# Shaping a nanobody against a cupin type-2 domain-containing protein

The surface this nanobody covers on its target, a cupin type-2 domain-containing protein, combines strands, proline-rich loops and helical segments. Prolines, methionines and valines make much of it nonpolar, with charged and polar side chains among them.

Target sequence: MAELIKVGEMQLRFLRTKYDTSGALDMFEVVIPPNSRMPVPHHHRDWEETIYGLEGVITWTVAGKRIEIKPRDDLFIPRGVVHGFVNETQAIAKMLCVLTPGVLGPEFFREMAIAIGGPAPPDPARMGEIMKCHGLIPAPS

Starting nanobody: QLQLVESGGGLVQAGGSMRLSCAASRNYDIIEMGWHRQAPGKQRELVAKIKDGRPNYADSVKGRFTISRDNTKNTVYLQMNSLKVEDTAVYYCAAVLLYAVQDYWGQGTQVTVSS

Predicted complex (target, then binder):
Amino acid sequence: MAELIKVGEMQLRFLRTKYDTSGALDMFEVVIPPNSRMPVPHHHRDWEETIYGLEGVITWTVAGKRIEIKPRDDLFIPRGVVHGFVNETQAIAKMLCVLTPGVLGPEFFREMAIAIGGPAPPDPARMGEIMKCHGLIPAPS
Amino acid sequence: QLQLVESGGGLVQAGGSMRLSCAASRNYDIIEMGWHRQAPGKQRELVAKIKDGRPNYADSVKGRFTISRDNTKNTVYLQMNSLKVEDTAVYYCAAVLLYAVQDYWGQGTQVTVSS
């Protein structure tokens, strides 16, 4: 049974992890409600990310360029490339994410879920530390 | 806790002007502030946003509305000129924080433009 993790209003469903693929990949679906986003533009130290659109429209910024991902669109993000996403529409969006190799795992998202699960805005220092510890390197401007 | 408090709404005649204000309750790492609106029976839509002093406007309000931000007061303003009946809506203040995964919203303020 796939693991479900809620990060804010977004929901991740892990299909494959580094544990059951011997480190080959992580694979998960993300449900992205209106106005949900990744926290800060960042890059990945130790993996590449491939995105496949499933439903709705997700706005990505990759190396400063705006890209809209619709159903059946794909996007490849090399490590070291700064990126982020947001659902700027009023409809639910969904995407499939594949991380290669499998380094990150579900642990990062579990920690994120805890750190942002309260009513107060997240602590920037703690959020930055969690991201950096897991190989997500913030690049806020 | 972040609170966003809108003020300045009300009733105005078509062709008139109105200024909305939104104050953030505390100093937070807010990277963007903006205004959205929702007319009866319609979906909420972006009106204007400002990030790093750079404004961005919906096409329907360009040239009529001006957004500005006073960081010393943690306040964003929306100056609305040449108002039309179509501008009637609840106007919501929104803030984007550096490490948040979702926007923060005010309670909304009603703007009613009568003919």

Every structure and every effect on binding described here comes from computation, not from measurement. Each step changes the baseline, meaning the best design so far. Numbering runs sequentially along each chain rather than by an antibody scheme, and CDR1 to CDR3 are the binder's variable loops.

## Step 1: Y99M and A100L

What happens when CDR3 takes Y99M and A100L? Computed binding goes down sharply.

In the baseline, binder Tyr99 nestles among target Val40, Pro124, Met127, Gly128 and Met131, while Ala100 rests against target Pro122. The variant cannot be placed reliably, so its contacts are unknown. A flexible methionine may replace a flat ring poorly, or leucine may crowd its neighbours.

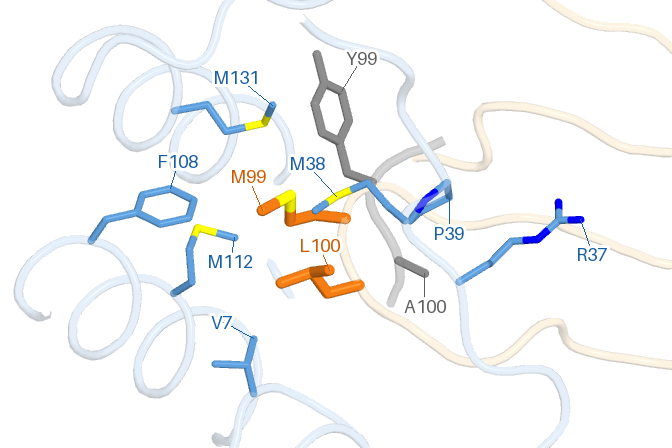
Y99M and A100L near target Arg37, Pro39 and Met131, with old side chains gray, new ones orange and target residues blue. Only one of the repeated predictions is pictured each time, with dashes for its possible hydrogen bonds; only those that persist from model to model count as bonds in the text.

## Step 2: Y99L and Y104F

Can two CDR3 tyrosines be exchanged through Y99L and Y104F? The result is a large predicted loss.

Binder Tyr99 starts in its nonpolar patch and Tyr104 against target Pro121, but no dependable pose emerges for their replacements. Phenylalanine preserves a ring and leucine does not, which makes position 99 the likelier cause.

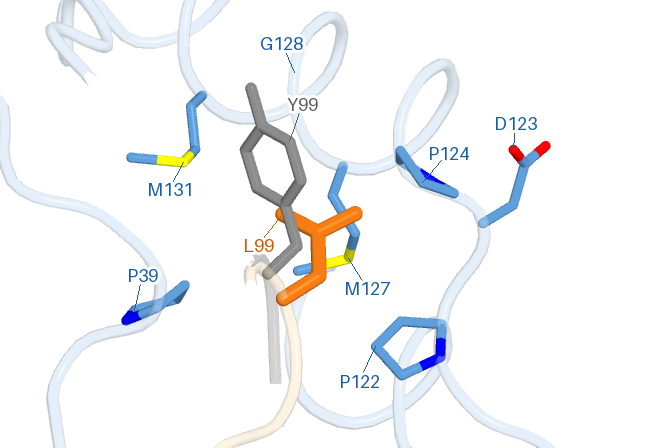
Y99L laid onto the earlier design's pose, near target Pro124, Met127 and Met131.

## Step 3: K51S and R54I

Does removing two positive charges from CDR2, with K51S and R54I, matter? Predicted binding is about the same.

Neither position holds a lasting contact with the target before or after, which plausibly explains the indifference. The starting design remains the baseline.

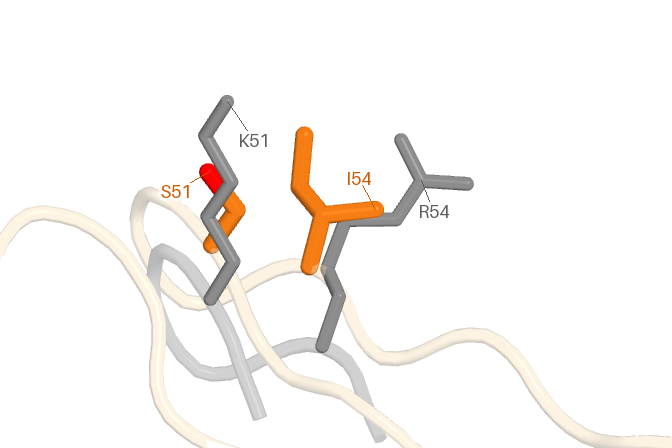
K51S and R54I, with no target residue close enough to be drawn.

## Step 4: Q102R and D103W

What do the bulkier CDR3 side chains of Q102R and D103W bring? Computed binding is essentially unchanged, and the baseline stays.

Binder position 102 only grazes the target as either residue. Binder Asp103 gives up a salt bridge with target Arg37, and the tryptophan lies against target Asn35 instead. Elsewhere, binder Lys49 gains a salt bridge with target Glu88, while binder Gln1 and Leu98 leave target Pro119 and Val40. These gains and losses may cancel.

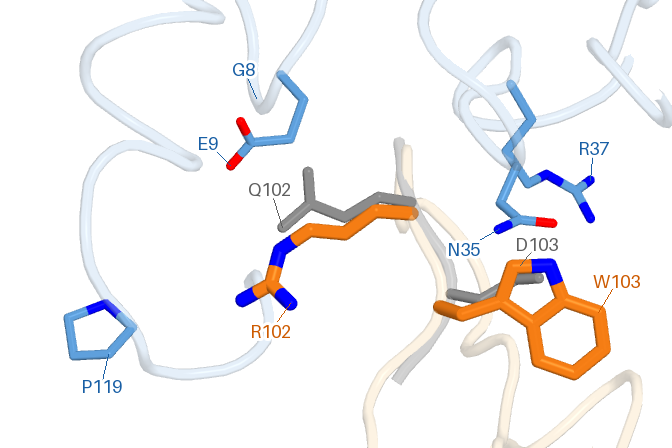
Q102R and D103W near target Glu9, Asn35 and Arg37.

## Step 5: A100G and V101F

Suppose one CDR3 residue shrinks as the next grows: how do A100G and V101F fare? The predicted effect is roughly neutral, and neither is kept.

Binder Val101 touches target Val7, Met10, Pro39 and Ile116 and shares a backbone hydrogen bond with target Arg37. Phenylalanine preserves all this and also reaches target Met112. However, glycine loses alanine's contact with target Pro122, and binder Gln1 and Leu97 part from target Pro119 and Pro121, perhaps offsetting the extra burial.

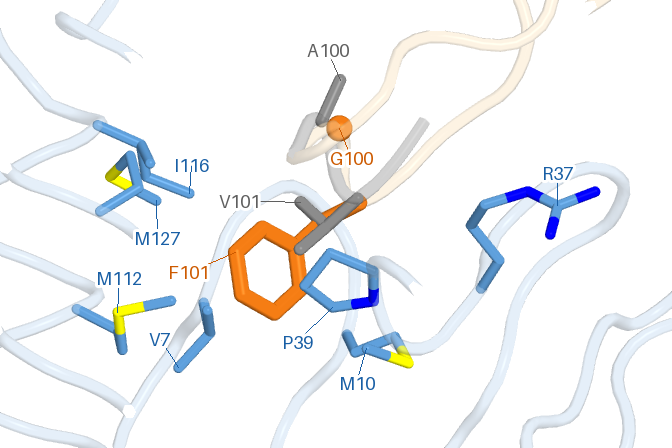
A100G and V101F near target Met10, Pro39, Met112 and Ile116.

## Step 6: Y99F and V101Y

What if CDR3 receives Y99F and V101Y? This variant is expected to be a weaker binder.

Both original residues occupy nonpolar surroundings, and the variant's placement is too uncertain to read. Binder Tyr99 may need its hydroxyl, or a new hydroxyl at position 101 may be costly to bury.

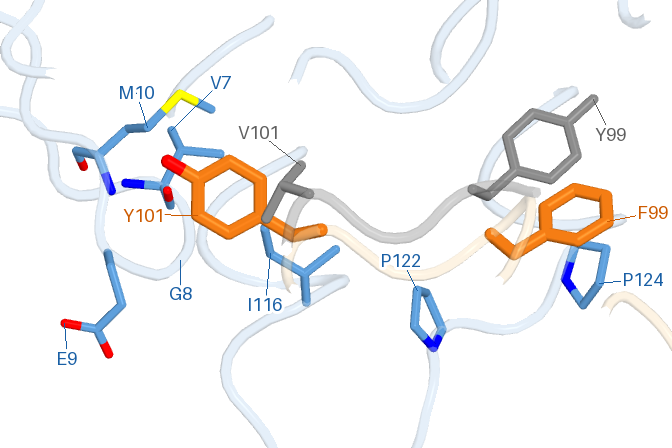
Y99F and V101Y laid onto the earlier design's pose, near target Met10, Ile116 and Pro124.

## Step 7: R54I and D103Y

How does R54I in CDR2 combine with D103Y in CDR3? Predicted binding is stronger, and both changes enter the baseline.

Binder position 54 still makes no steady contact. Binder Tyr103 leans on target Asn35, replacing aspartate's salt bridge with target Arg37. As in step 4, binder Lys49 pairs with target Glu88, and the binder's Gln1 and Leu98 lose their contacts with target Pro119 and Val40. Tyrosine, a ring with a polar tip, may suit this polar spot, although it is never tested alone.

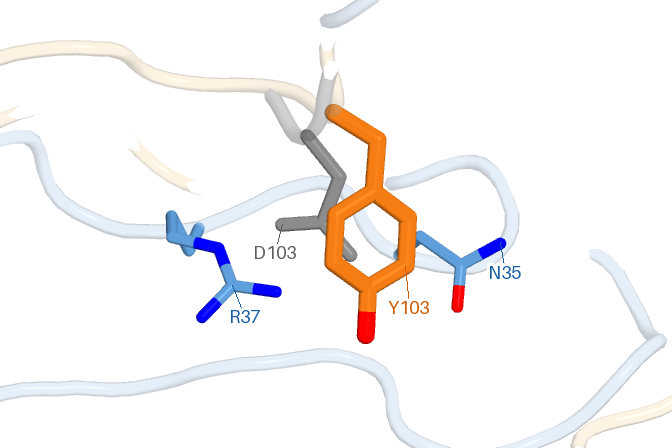
D103Y beside target Asn35 and Arg37.

## Step 8: Y99W and V101T

Where do a larger ring and a small polar residue, Y99W and V101T, lead? The predicted effect is strongly negative.

The baseline has binder Tyr99 against the target's helical patch and Val101 against target Met10, Pro39 and Ile116. The variant has no trustworthy pose. Tryptophan could be too large, and threonine, though shaped like valine, would bring a hydroxyl to a greasy surface.

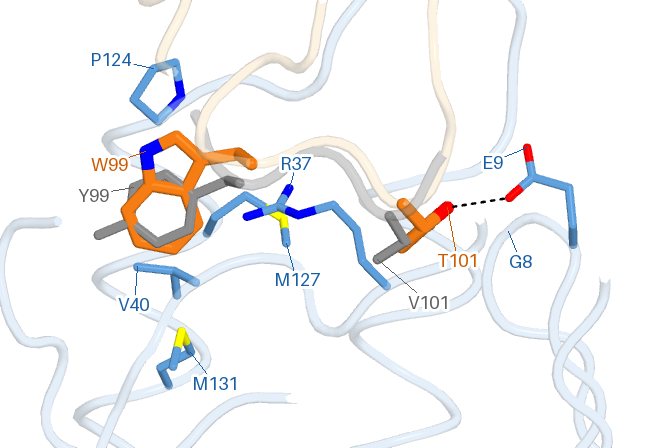
Y99W and V101T near target Arg37, Val40, Pro124 and Met127.

## Step 9: D29E and I31T

Turning to CDR1, what comes of D29E and I31T? Computed binding goes up, and the pair is carried forward.

Binder Asp29 only brushes target Pro124, and Glu29 has no persistent contact. Position 31 has none as either residue. Binder Gln102 newly settles against target Glu9, so the effect may be indirect, but the changed residues' own contacts do not explain it.

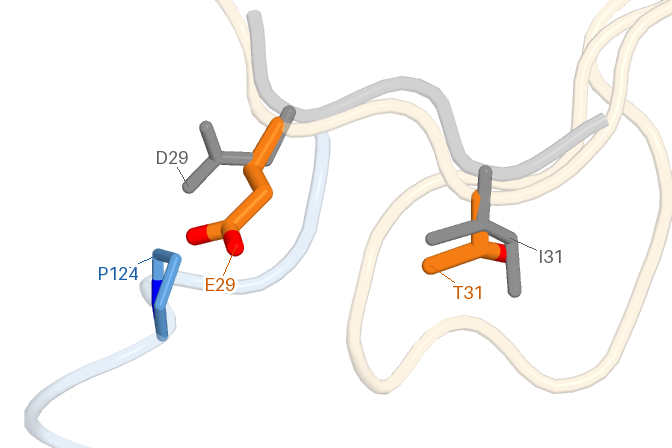
D29E and I31T with target Pro124.

## Step 10: K49Y and Q102W

What follows from adding aromatic rings through K49Y and Q102W? Predicted binding is much weaker.

In the baseline, Lys49 in CDR2 forms a salt bridge with target Glu88, and Gln102 in CDR3 hydrogen-bonds to the backbone of target Glu9. The variant cannot be positioned with confidence. Tyrosine lacks lysine's charge and tryptophan lacks glutamine's slim amide, so either change could remove a useful polar contact.

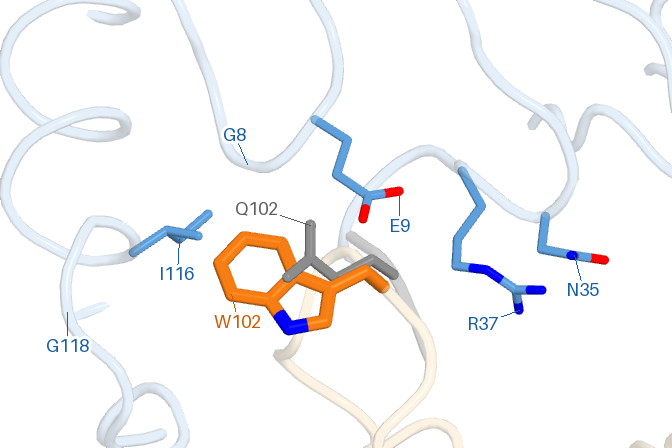
Q102W laid onto the earlier design's pose, near target Glu9, Asn35 and Arg37.

## Step 11: K51S and Y104S

How does the design respond to two serines, K51S and Y104S? There is a predicted gain, and this becomes the baseline.

Binder position 51 has no stable contact either way. At the end of CDR3, Tyr104 lies against target Pro121, and serine gives that up without a replacement. The contacts therefore do not account for the gain, though they suggest that this ring is dispensable.

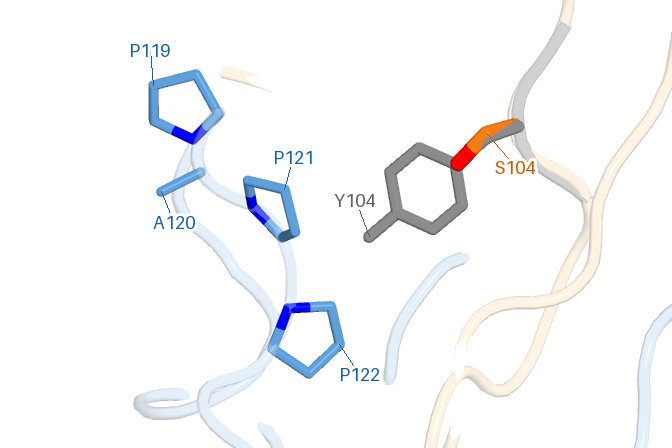
Y104S near target Pro119, Ala120, Pro121 and Pro122.

## Step 12: L98K and V101F

What does V101F do alongside L98K in CDR3? Computed binding falls a long way.

Binder Leu98 now sits against target Pro124, whereas lysine merely skims target Pro39 and Val40. Binder Phe101 keeps valine's contacts and adds target Val7 and Met112. Since V101F is tolerated in step 5, trading a nonpolar contact for a charge is a plausible cause, but the baseline and the companion change both differ here.

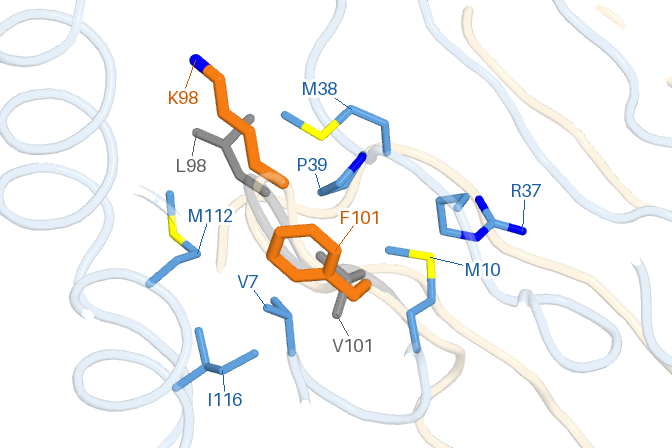
L98K and V101F near target Val7, Met10, Pro39 and Met112.

## Step 13: V101F and Q102K

And if V101F is paired with Q102K? The design is expected to be a far weaker binder.

Binder Phe101 adds contacts with target Val7, Met38 and Met112. Binder Lys102 forms a salt bridge with target Glu9 but loses glutamine's hydrogen bond to its backbone. Binder Arg44 also gains a hydrogen bond to target Gln90. These added contacts do not explain the loss. Perhaps the glutamine bond matters more, or phenylalanine fits poorly without the adjacent glycine of step 5.

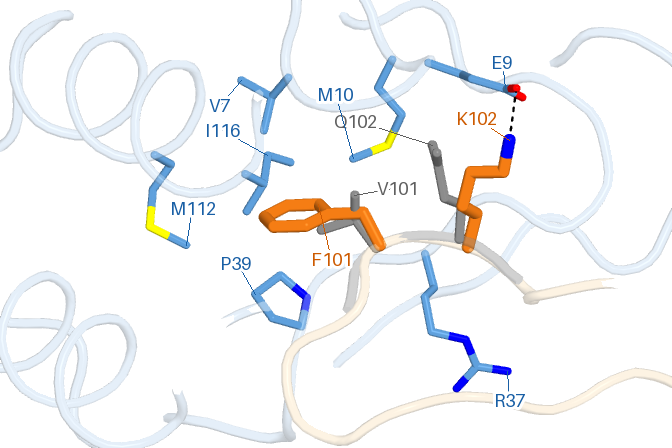
V101F and Q102K near target Glu9, Met10, Met112 and Ile116.

## Step 14: V101N and Q102Y

How do the same positions take V101N and Q102Y? A large predicted loss follows.

Binder Asn101 keeps the backbone bond with target Arg37, still touches Pro39 and hydrogen-bonds to the backbone of Val7, but it loses target Met10 and Ile116. Binder Tyr102 meets target Ile116 instead of Glu9. The new contacts probably cannot repay the lost nonpolar burial and glutamine bond.

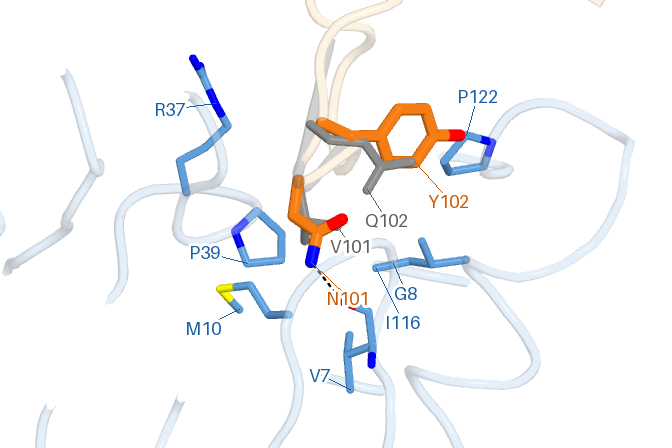
V101N and Q102Y near target Val7, Met10, Pro39 and Ile116.

## Step 15: Y28T and E32D

What is the effect of shortening two CDR1 side chains with Y28T and E32D? Predicted binding is far weaker.

Binder Tyr28 rests on target Pro121, a contact threonine does not maintain. Binder Glu32 forms a salt bridge with target Arg37, which aspartate, one carbon shorter, scarcely reaches. New hydrogen bonds link binder Thr31 and Leu97 to target Arg37, and binder Tyr99 to target Pro39, but apparently do not compensate. Either change could be responsible.

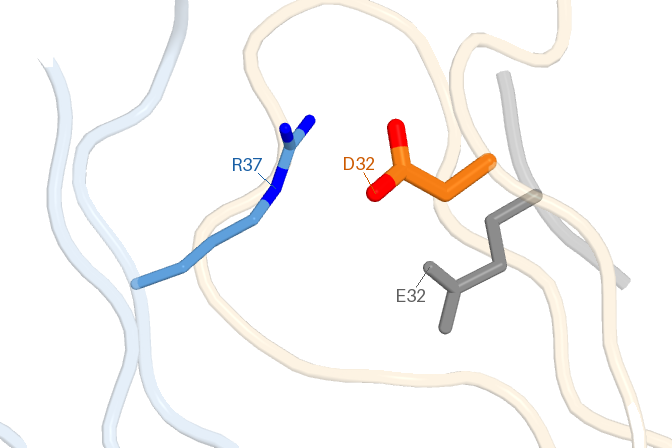
E32D beside target Arg37.

## The resulting design

The best design is that of step 11, carrying D29E, I31T, K51S, R54I, D103Y and Y104S. Its predicted binding is much stronger than the starting nanobody's, and its interface is modelled with moderate confidence.

Final sequence: QLQLVESGGGLVQAGGSMRLSCAASRNYEITEMGWHRQAPGKQRELVAKISDGIPNYADSVKGRFTISRDNTKNTVYLQMNSLKVEDTAVYYCAAVLLYAVQYSWGQGTQVTVSS

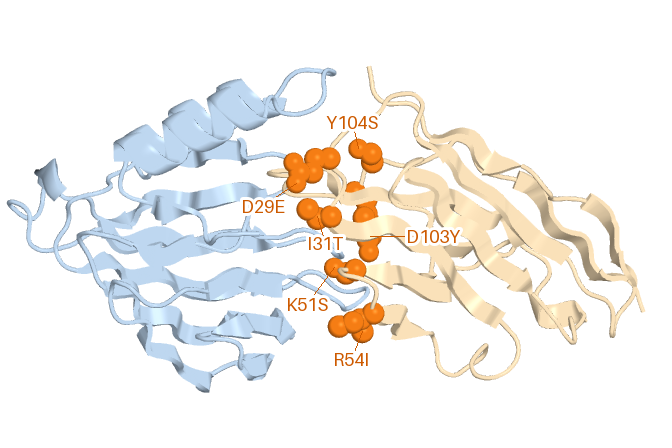
The final complex, with the target pale blue, the binder pale orange and side chains that differ from the start as orange spheres.

## What this target wants

Because the changes come in pairs, preferences at single positions are inferences. The predictions favor a largely nonpolar CDR3 core: tyrosine at 99 against target Val40, Pro124, Met127, Gly128 and Met131, and valine at 101 against target Met10, Pro39 and Ile116, with its backbone bonded to Arg37. Around this core, binder Tyr28 and Leu97 cover target Pro121, and binder Leu98 covers target Pro124.

At the polar sites, they favor matched charge and reach: glutamate at 32 for target Arg37, lysine at 49 for target Glu88, glutamine at 102 for the backbone of target Glu9, and tyrosine at 103 beside target Asn35. Binder positions 29, 31, 51, 54 and 104 have room for change.

The predictions disfavor designs that replace binder Tyr99, put a polar residue at 101 or a charge at 98, shorten 28 and 32 together, or give up the hydrogen bond from Gln102. Phenylalanine at 101 touches more of the target, yet no design carrying it shows a predicted gain.